# Substitutions in a minibinder against archaeal elongation factor 1-beta

Target sequence: MGIAAVKIKIMPTSPEVDLERIEETAKELVESMGGKNCNFEEEPIAFGLKAIIAFFAWPEELELEDLEDSLNSIEDVSSIQVIDMRRALG

Starting binder: SEIERFIRRIDRLIRRAEKAQKPRLRRFVMEALEKIKRFLENLTEEALKEPKEDVRAALKYLEEVLSNTEEYERRQARKSRRRRNNQ

Co-folded model of the target and the binder:
């Protein structure tokens, strides 16, 4: 079974939201649904806009759609985008 | 002018945002776009040179938010049709 390195961009609904809370909720979802080693970086954009970049290992045999739907349901998240998915061993 | 082109792009994004189903997302995107629009309306083309890349980055971000939510809404609509058709 292969492992993918996944990056997901999480876009909050306000510059004033608690990013740590979003990250904690996202980590719990990722890891409960099969992901491992979920970590985050925060990326300032402009005009107070910010993105959270989630990095985690994901089993290749699992689809991401259910995780994406769950992440989209987090309070104060406006949208989710899978921005990279690479085989970790190749 | 370049300011006018940005404002036209913003107005198109506002019309897309009005269709978003999630109220918090819709309010967020529209408020951000209106803020950038007002910022631009107070600038000259010369003054735009410095913040231009910030404007581009912000509009790209907001367009990505809209595109992502539009795709999500399409997926959810397909799921709802399948459930209804299977009943």
């Amino acid at each position: 079974m292969g492992i993918a390195a996944v990056k997901i961009k999480i876009m909050p609904t306000s510059p004033e939201v608690d990013l740590e809370r979003i990250e904690e909720t996202a980590k719990e979802l990722v890891e409960s649904m099969g992901g491992k080693n979920c970590n985050f970086e925060e990326e300032p954009i402009a005009f107070g806009l910010k993105a959270i970049i989630a990095f985690f290992a994901w089993p290749e045999e699992l689809e991401l759609e259910d995780l994406e739907d769950s992440l989209n349901s987090i309070e104060d998240v406006s949208s989710i985008q899978v921005i990279d998915m690479r085989r970790a061993l190749g | 002018s370049e300011i006018e082109r940005f404002i036209r792009r913003i107005d198109r994004l506002i019309r897309r945002a009005e269709k978003a189903q999630k109220p918090r997302l819709r309010r967020f995107v529209m408020e951000a776009l209106e803020k950038i629009k007002r910022f631009l309306e107070n600038l000259t083309e010369e003054a735009l040179k410095e913040p231009k890349e910030d404007v581009r980055a912000a509009l790209k971000y907001l367009e990505e938010v809209l595109s992502n939510t539009e795709e999500y809404e399409r997926r959810q609509a397909r799921k709802s049709r399948r459930r209804r058709n299977n009943q």

The site on elongation factor 1-beta includes a hydrophobic patch (M11, I45, F47, L49, A51), strand residues S78 to Q81, and acidic groups in a helix (E65, D69) and a loop (E75, D76). The 87-residue binder meets it mainly through helices 2 and 3. All structures and binding effects are computed and may be mistaken. Each candidate is compared with the parent, the best design so far.

## 1. L62Y and E64R

The verdict on L62Y with E64R is predicted destabilization of binding. In helix 3, Y62 packs on target L49 as the leucine does, while R64 trades a salt bridge with target K9 for packing on M11. Positive charge near the lysine may be unfavorable, but the substitutions are not separated. The parent stays.

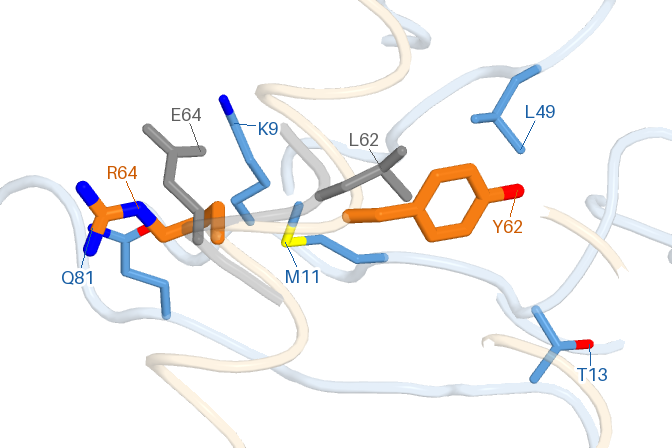
E64R and L62Y near target K9, M11 and L49, with old side chains gray, new ones orange and target residues blue. Each close-up shows one of several predicted models, with close polar atoms joined by dashes; the discussion ignores those that don't recur across predictions.

## 2. N68G

Next to the parent, the N68G variant is predicted to bind better. The helix 3 asparagine packs on target Q81, whereas glycine only grazes S79 and I80. Removing the side chain may let the helix settle closer: new hydrogen bonds link the binder's V65 backbone to target S79, and binder K22 to the target S78 backbone. This becomes the parent.

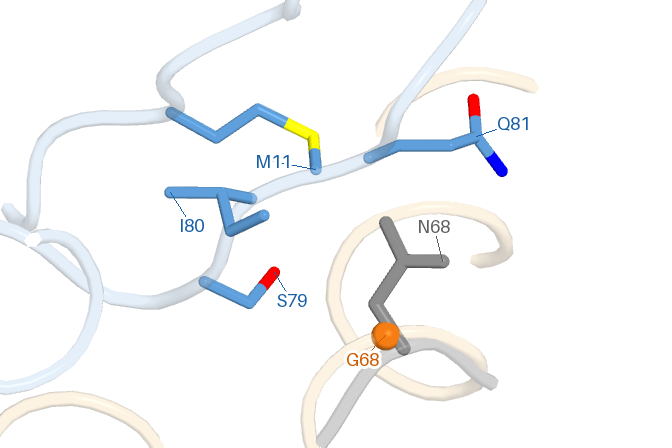
N68G beside target S79, I80 and Q81.

## 3. E64D

Carrying E64D, the binder is expected to bind like the parent. The shorter acid keeps the salt bridge with target K9 and adds packing on M11 and Q81, suggesting that either length serves. E64 stays.

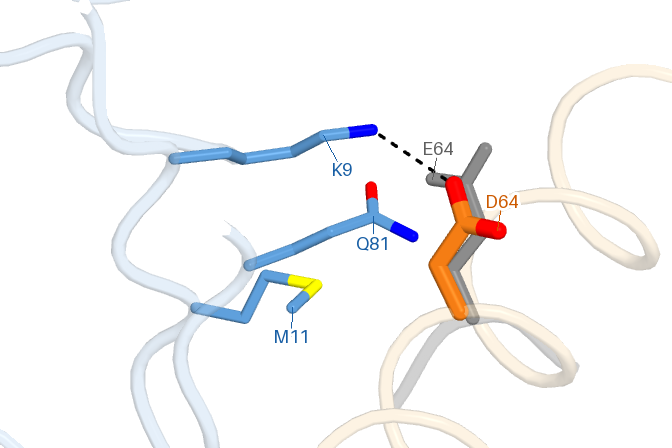
E64D with target K9, M11 and Q81.

## 4. I36V and Y61S

The change to I36V and Y61S is computed to destabilize binding. In helix 2, V36 still packs on target F47. In helix 3, Y61 covers target M11, I45, L49 and A51 and hydrogen-bonds to the K50 backbone; serine merely brushes I45 and A46, and the pose shifts. Losing the ring is the likelier cause. Neither is kept.

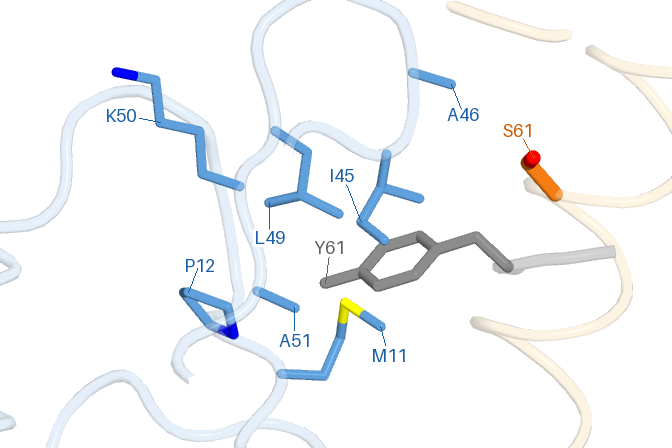
Y61S facing target M11, I45, L49 and A51.

## 5. F28W

Against the parent, F28W gives weaker predicted binding. This helix 2 phenylalanine rests on target T13, S14 and L49. Tryptophan loses S14 but gains packing and a hydrogen bond at S78. The larger ring may fit less well, though the contacts do not settle why. F28 stays.

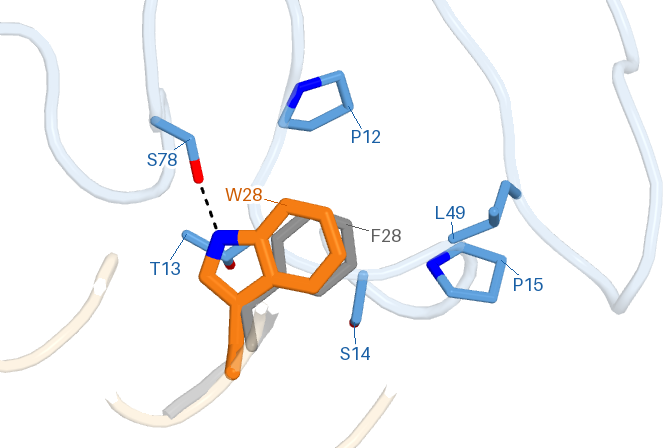
F28W among target T13, S14, L49 and S78.

## 6. L25V and T69R

With L25V and T69R, the binder is predicted to outperform the parent. V25 in helix 2 retains the packing on target S78. In helix 3, threonine scarcely reaches target S79, but the long arginine hydrogen-bonds to the backbones of N72 and S78. Binder K22, in a loop, leaves those two backbones for target I74 and E75. Arginine plausibly drives the gain, but is not tested alone. Both substitutions enter the parent.

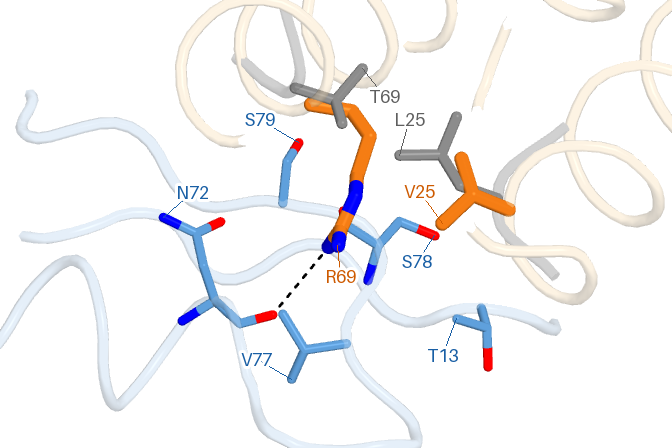
T69R and L25V near target N72, S78 and S79.

## 7. R75M

R75M is modelled as neutral for binding. The helix 3 arginine forms salt bridges with target E65 and D69, while methionine makes no lasting contact. These bridges seem dispensable, perhaps because binder K79 pairs with the same acids. R75 stays.

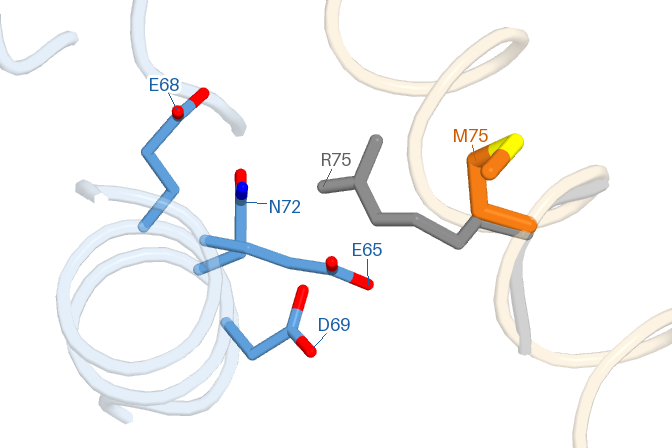
R75M opposite target E65 and D69.

## 8. I36V and V65F

Beside the parent, the I36V and V65F variant is predicted to bind far worse. V36 still contacts target F47. In helix 3, F65 keeps the valine's M11 packing and S79 hydrogen bond and spreads onto target S78 and S79. Binder K22 loses its hydrogen bonds to target I74, E75 and V77, so the added bulk may disturb the fit. Both are dropped.

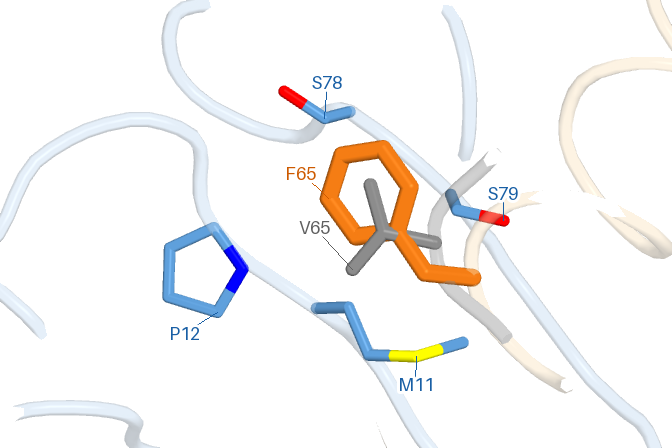
V65F against target M11, S78 and S79.

## 9. R24W and A58W

Carrying R24W and A58W, the binder has far weaker predicted binding. In helix 2, W24 packs on target T13, V77 and S78 but forfeits the arginine's salt bridges with E75 and D76. In helix 3, W58 extends the alanine's contact with target F47 to A46 and L49. Binder K22 again loses its three backbone partners. Either tryptophan could be responsible, and the parent stays.

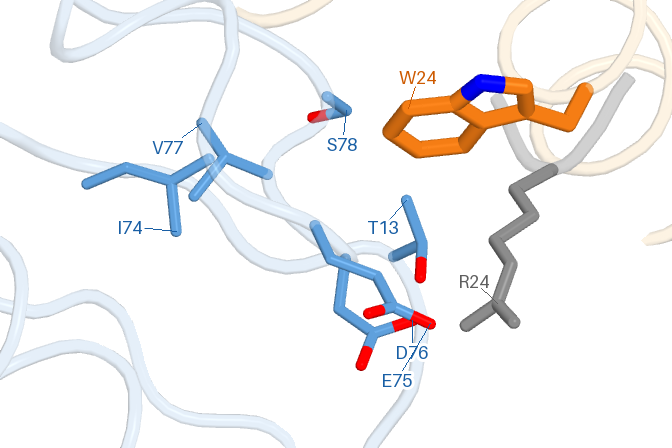
R24W near target T13, E75, D76 and S78.

## 10. I36V

For I36V alone, the computed verdict is neutral. Valine packs on target F47 as isoleucine does, and binder K35 gains a hydrogen bond to that residue's backbone. This points to Y61S and V65F as the costly substitutions in candidates 4 and 8. I36 stays.

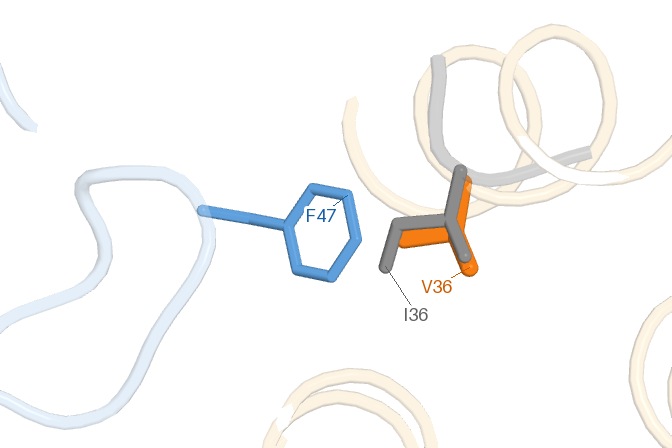
I36V beside target F47.

## 11. Y61W

Relative to the parent, the Y61W variant is expected to bind worse. Tryptophan packs on target M11, I45, L49 and K50, but loses the A51 contact and the K50 hydrogen bond. Its fused rings may be the wrong shape for this patch. Y61 stays.

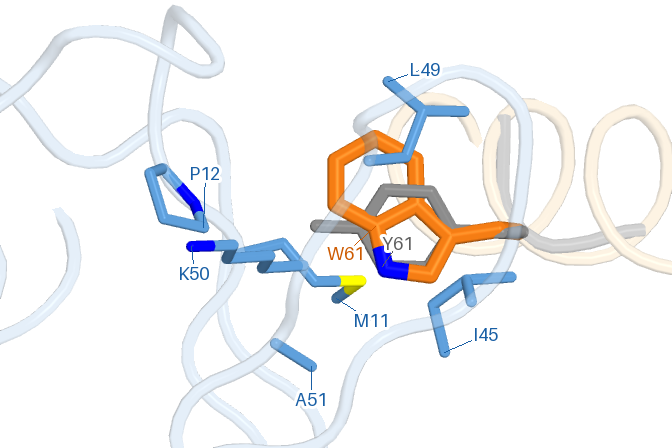
Y61W over target M11, I45, L49, K50 and A51.

## 12. Y61Q and E64P

With Y61Q and E64P, predicted binding falls far below the parent's. No reliable pose emerges, so new contacts cannot be read. Glutamine removes the ring from the hydrophobic patch, while proline removes the acid facing target K9 and could distort helix 3. Neither is kept.

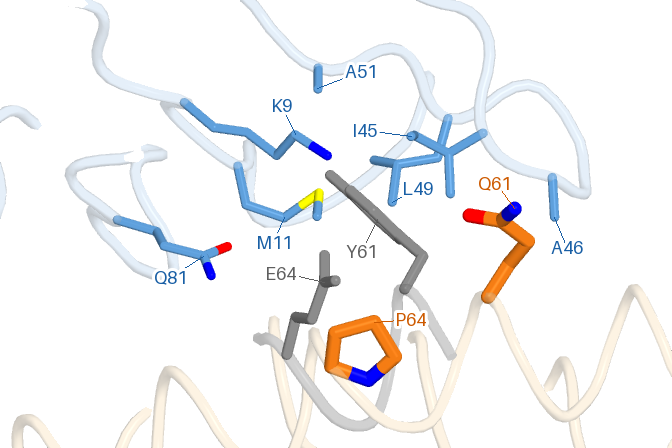
Y61Q and E64P with target K9, M11, I45 and L49.

## 13. R24H and Y61A

R24H with Y61A is predicted to destabilize binding. H24 keeps the contact with target T13 but loses the salt bridges to E75 and D76. Of the tyrosine's partners, A61 retains only target I45. Both losses could contribute, and the parent stays.

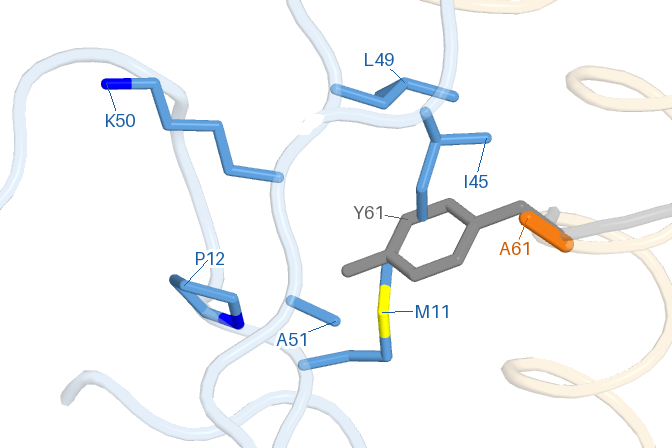
Y61A facing target M11, I45, L49 and A51.

## 14. Y61F and R75V

Compared with the parent, the Y61F and R75V variant is modelled to bind about equally well. Phenylalanine loses the hydrogen bond to target K50 but packs on M11, I45, L49, K50 and A51, suggesting that the ring matters more than the hydroxyl. V75 gives up its salt bridges and hardly meets target E65, echoing R75M. The parent stays.

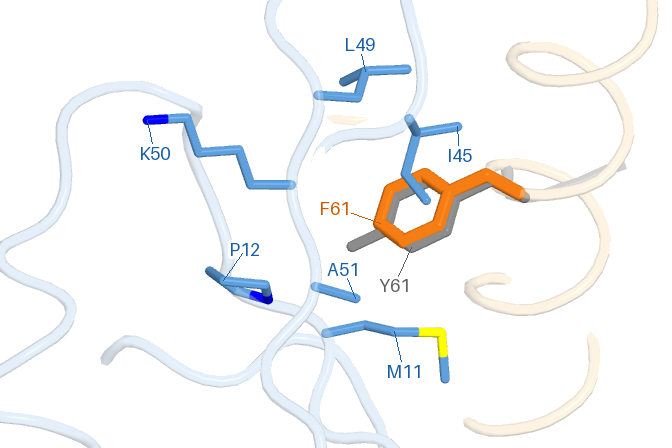
Y61F over target M11, I45, L49, K50 and A51.

## 15. F39N

Carrying F39N, the binder is predicted to match the parent. The helix 2 phenylalanine packs on target F47, whereas asparagine has no stable contact. Binder D54 now touches F47, which may compensate. F39 stays.

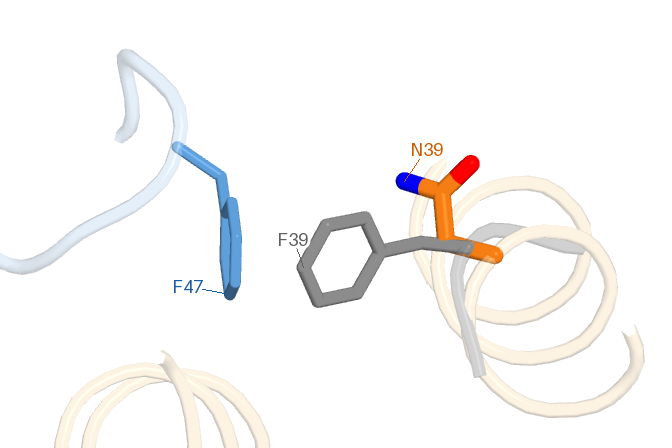
F39N near target F47.

## 16. A58W and Q76N

The pair A58W and Q76N is computed to be strongly destabilizing for binding. In helix 3, the shorter N76 loses the hydrogen bond to target D69. W58 packs on target A46, F47 and L49 and hydrogen-bonds to the A46 backbone, yet binder K22 loses the same bonds as in candidate 9. The repetition suggests that bulk at 58 displaces the binder, though A58W is never tested alone. Neither is kept.

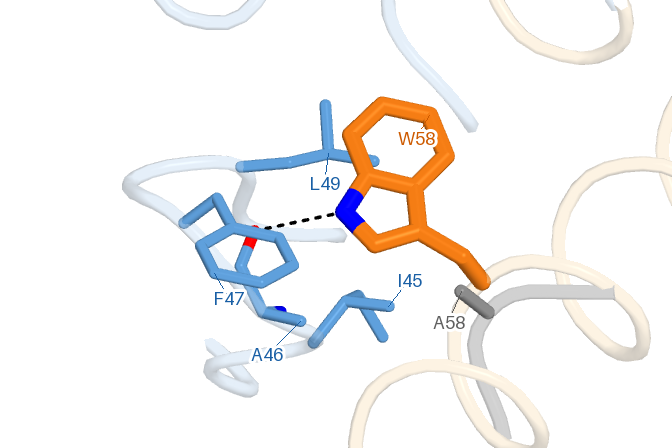
A58W against target A46, F47 and L49.

## Overall result

The best predicted design is candidate 6, carrying L25V, N68G and T69R.

Final sequence: SEIERFIRRIDRLIRRAEKAQKPRVRRFVMEALEKIKRFLENLTEEALKEPKEDVRAALKYLEEVLSGREEYERRQARKSRRRRNNQ

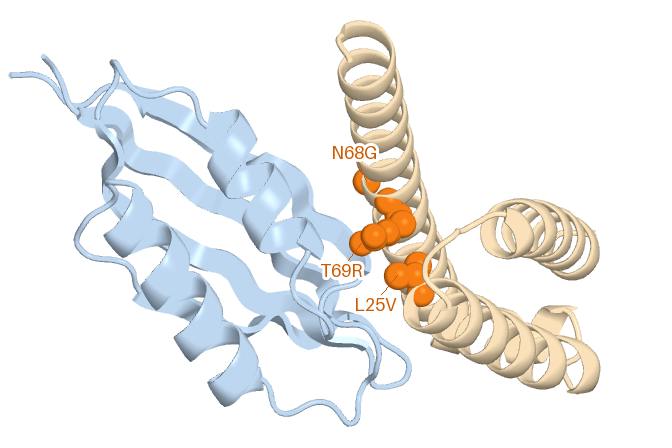
The final complex, with the target pale blue, the binder pale orange and side chains that differ from the start as orange spheres.

## What the target wants

The predictions favor a single aromatic ring, tyrosine or phenylalanine, at binder position 61, covering target M11, I45, L49 and A51. They prefer phenylalanine to tryptophan at 28, and appear to favor small side chains along helix 3: alanine at 58, valine at 65 and glycine at 68.

Around this core, the favored design places R69 and K22 against the target backbone between N72 and S78, R24 against target E75 and D76, and an acid at 64 against target K9. The evidence for these polar positions comes mostly from paired substitutions. Binder positions 36, 39 and 75 tolerate the changes tried.

The predictions argue against small, polar or oversized residues at 61, large aromatics at 58 or 65, and probably arginine or proline at 64. Extra local contacts do not ensure better predicted binding, especially when K22 loses its hold on the target loop.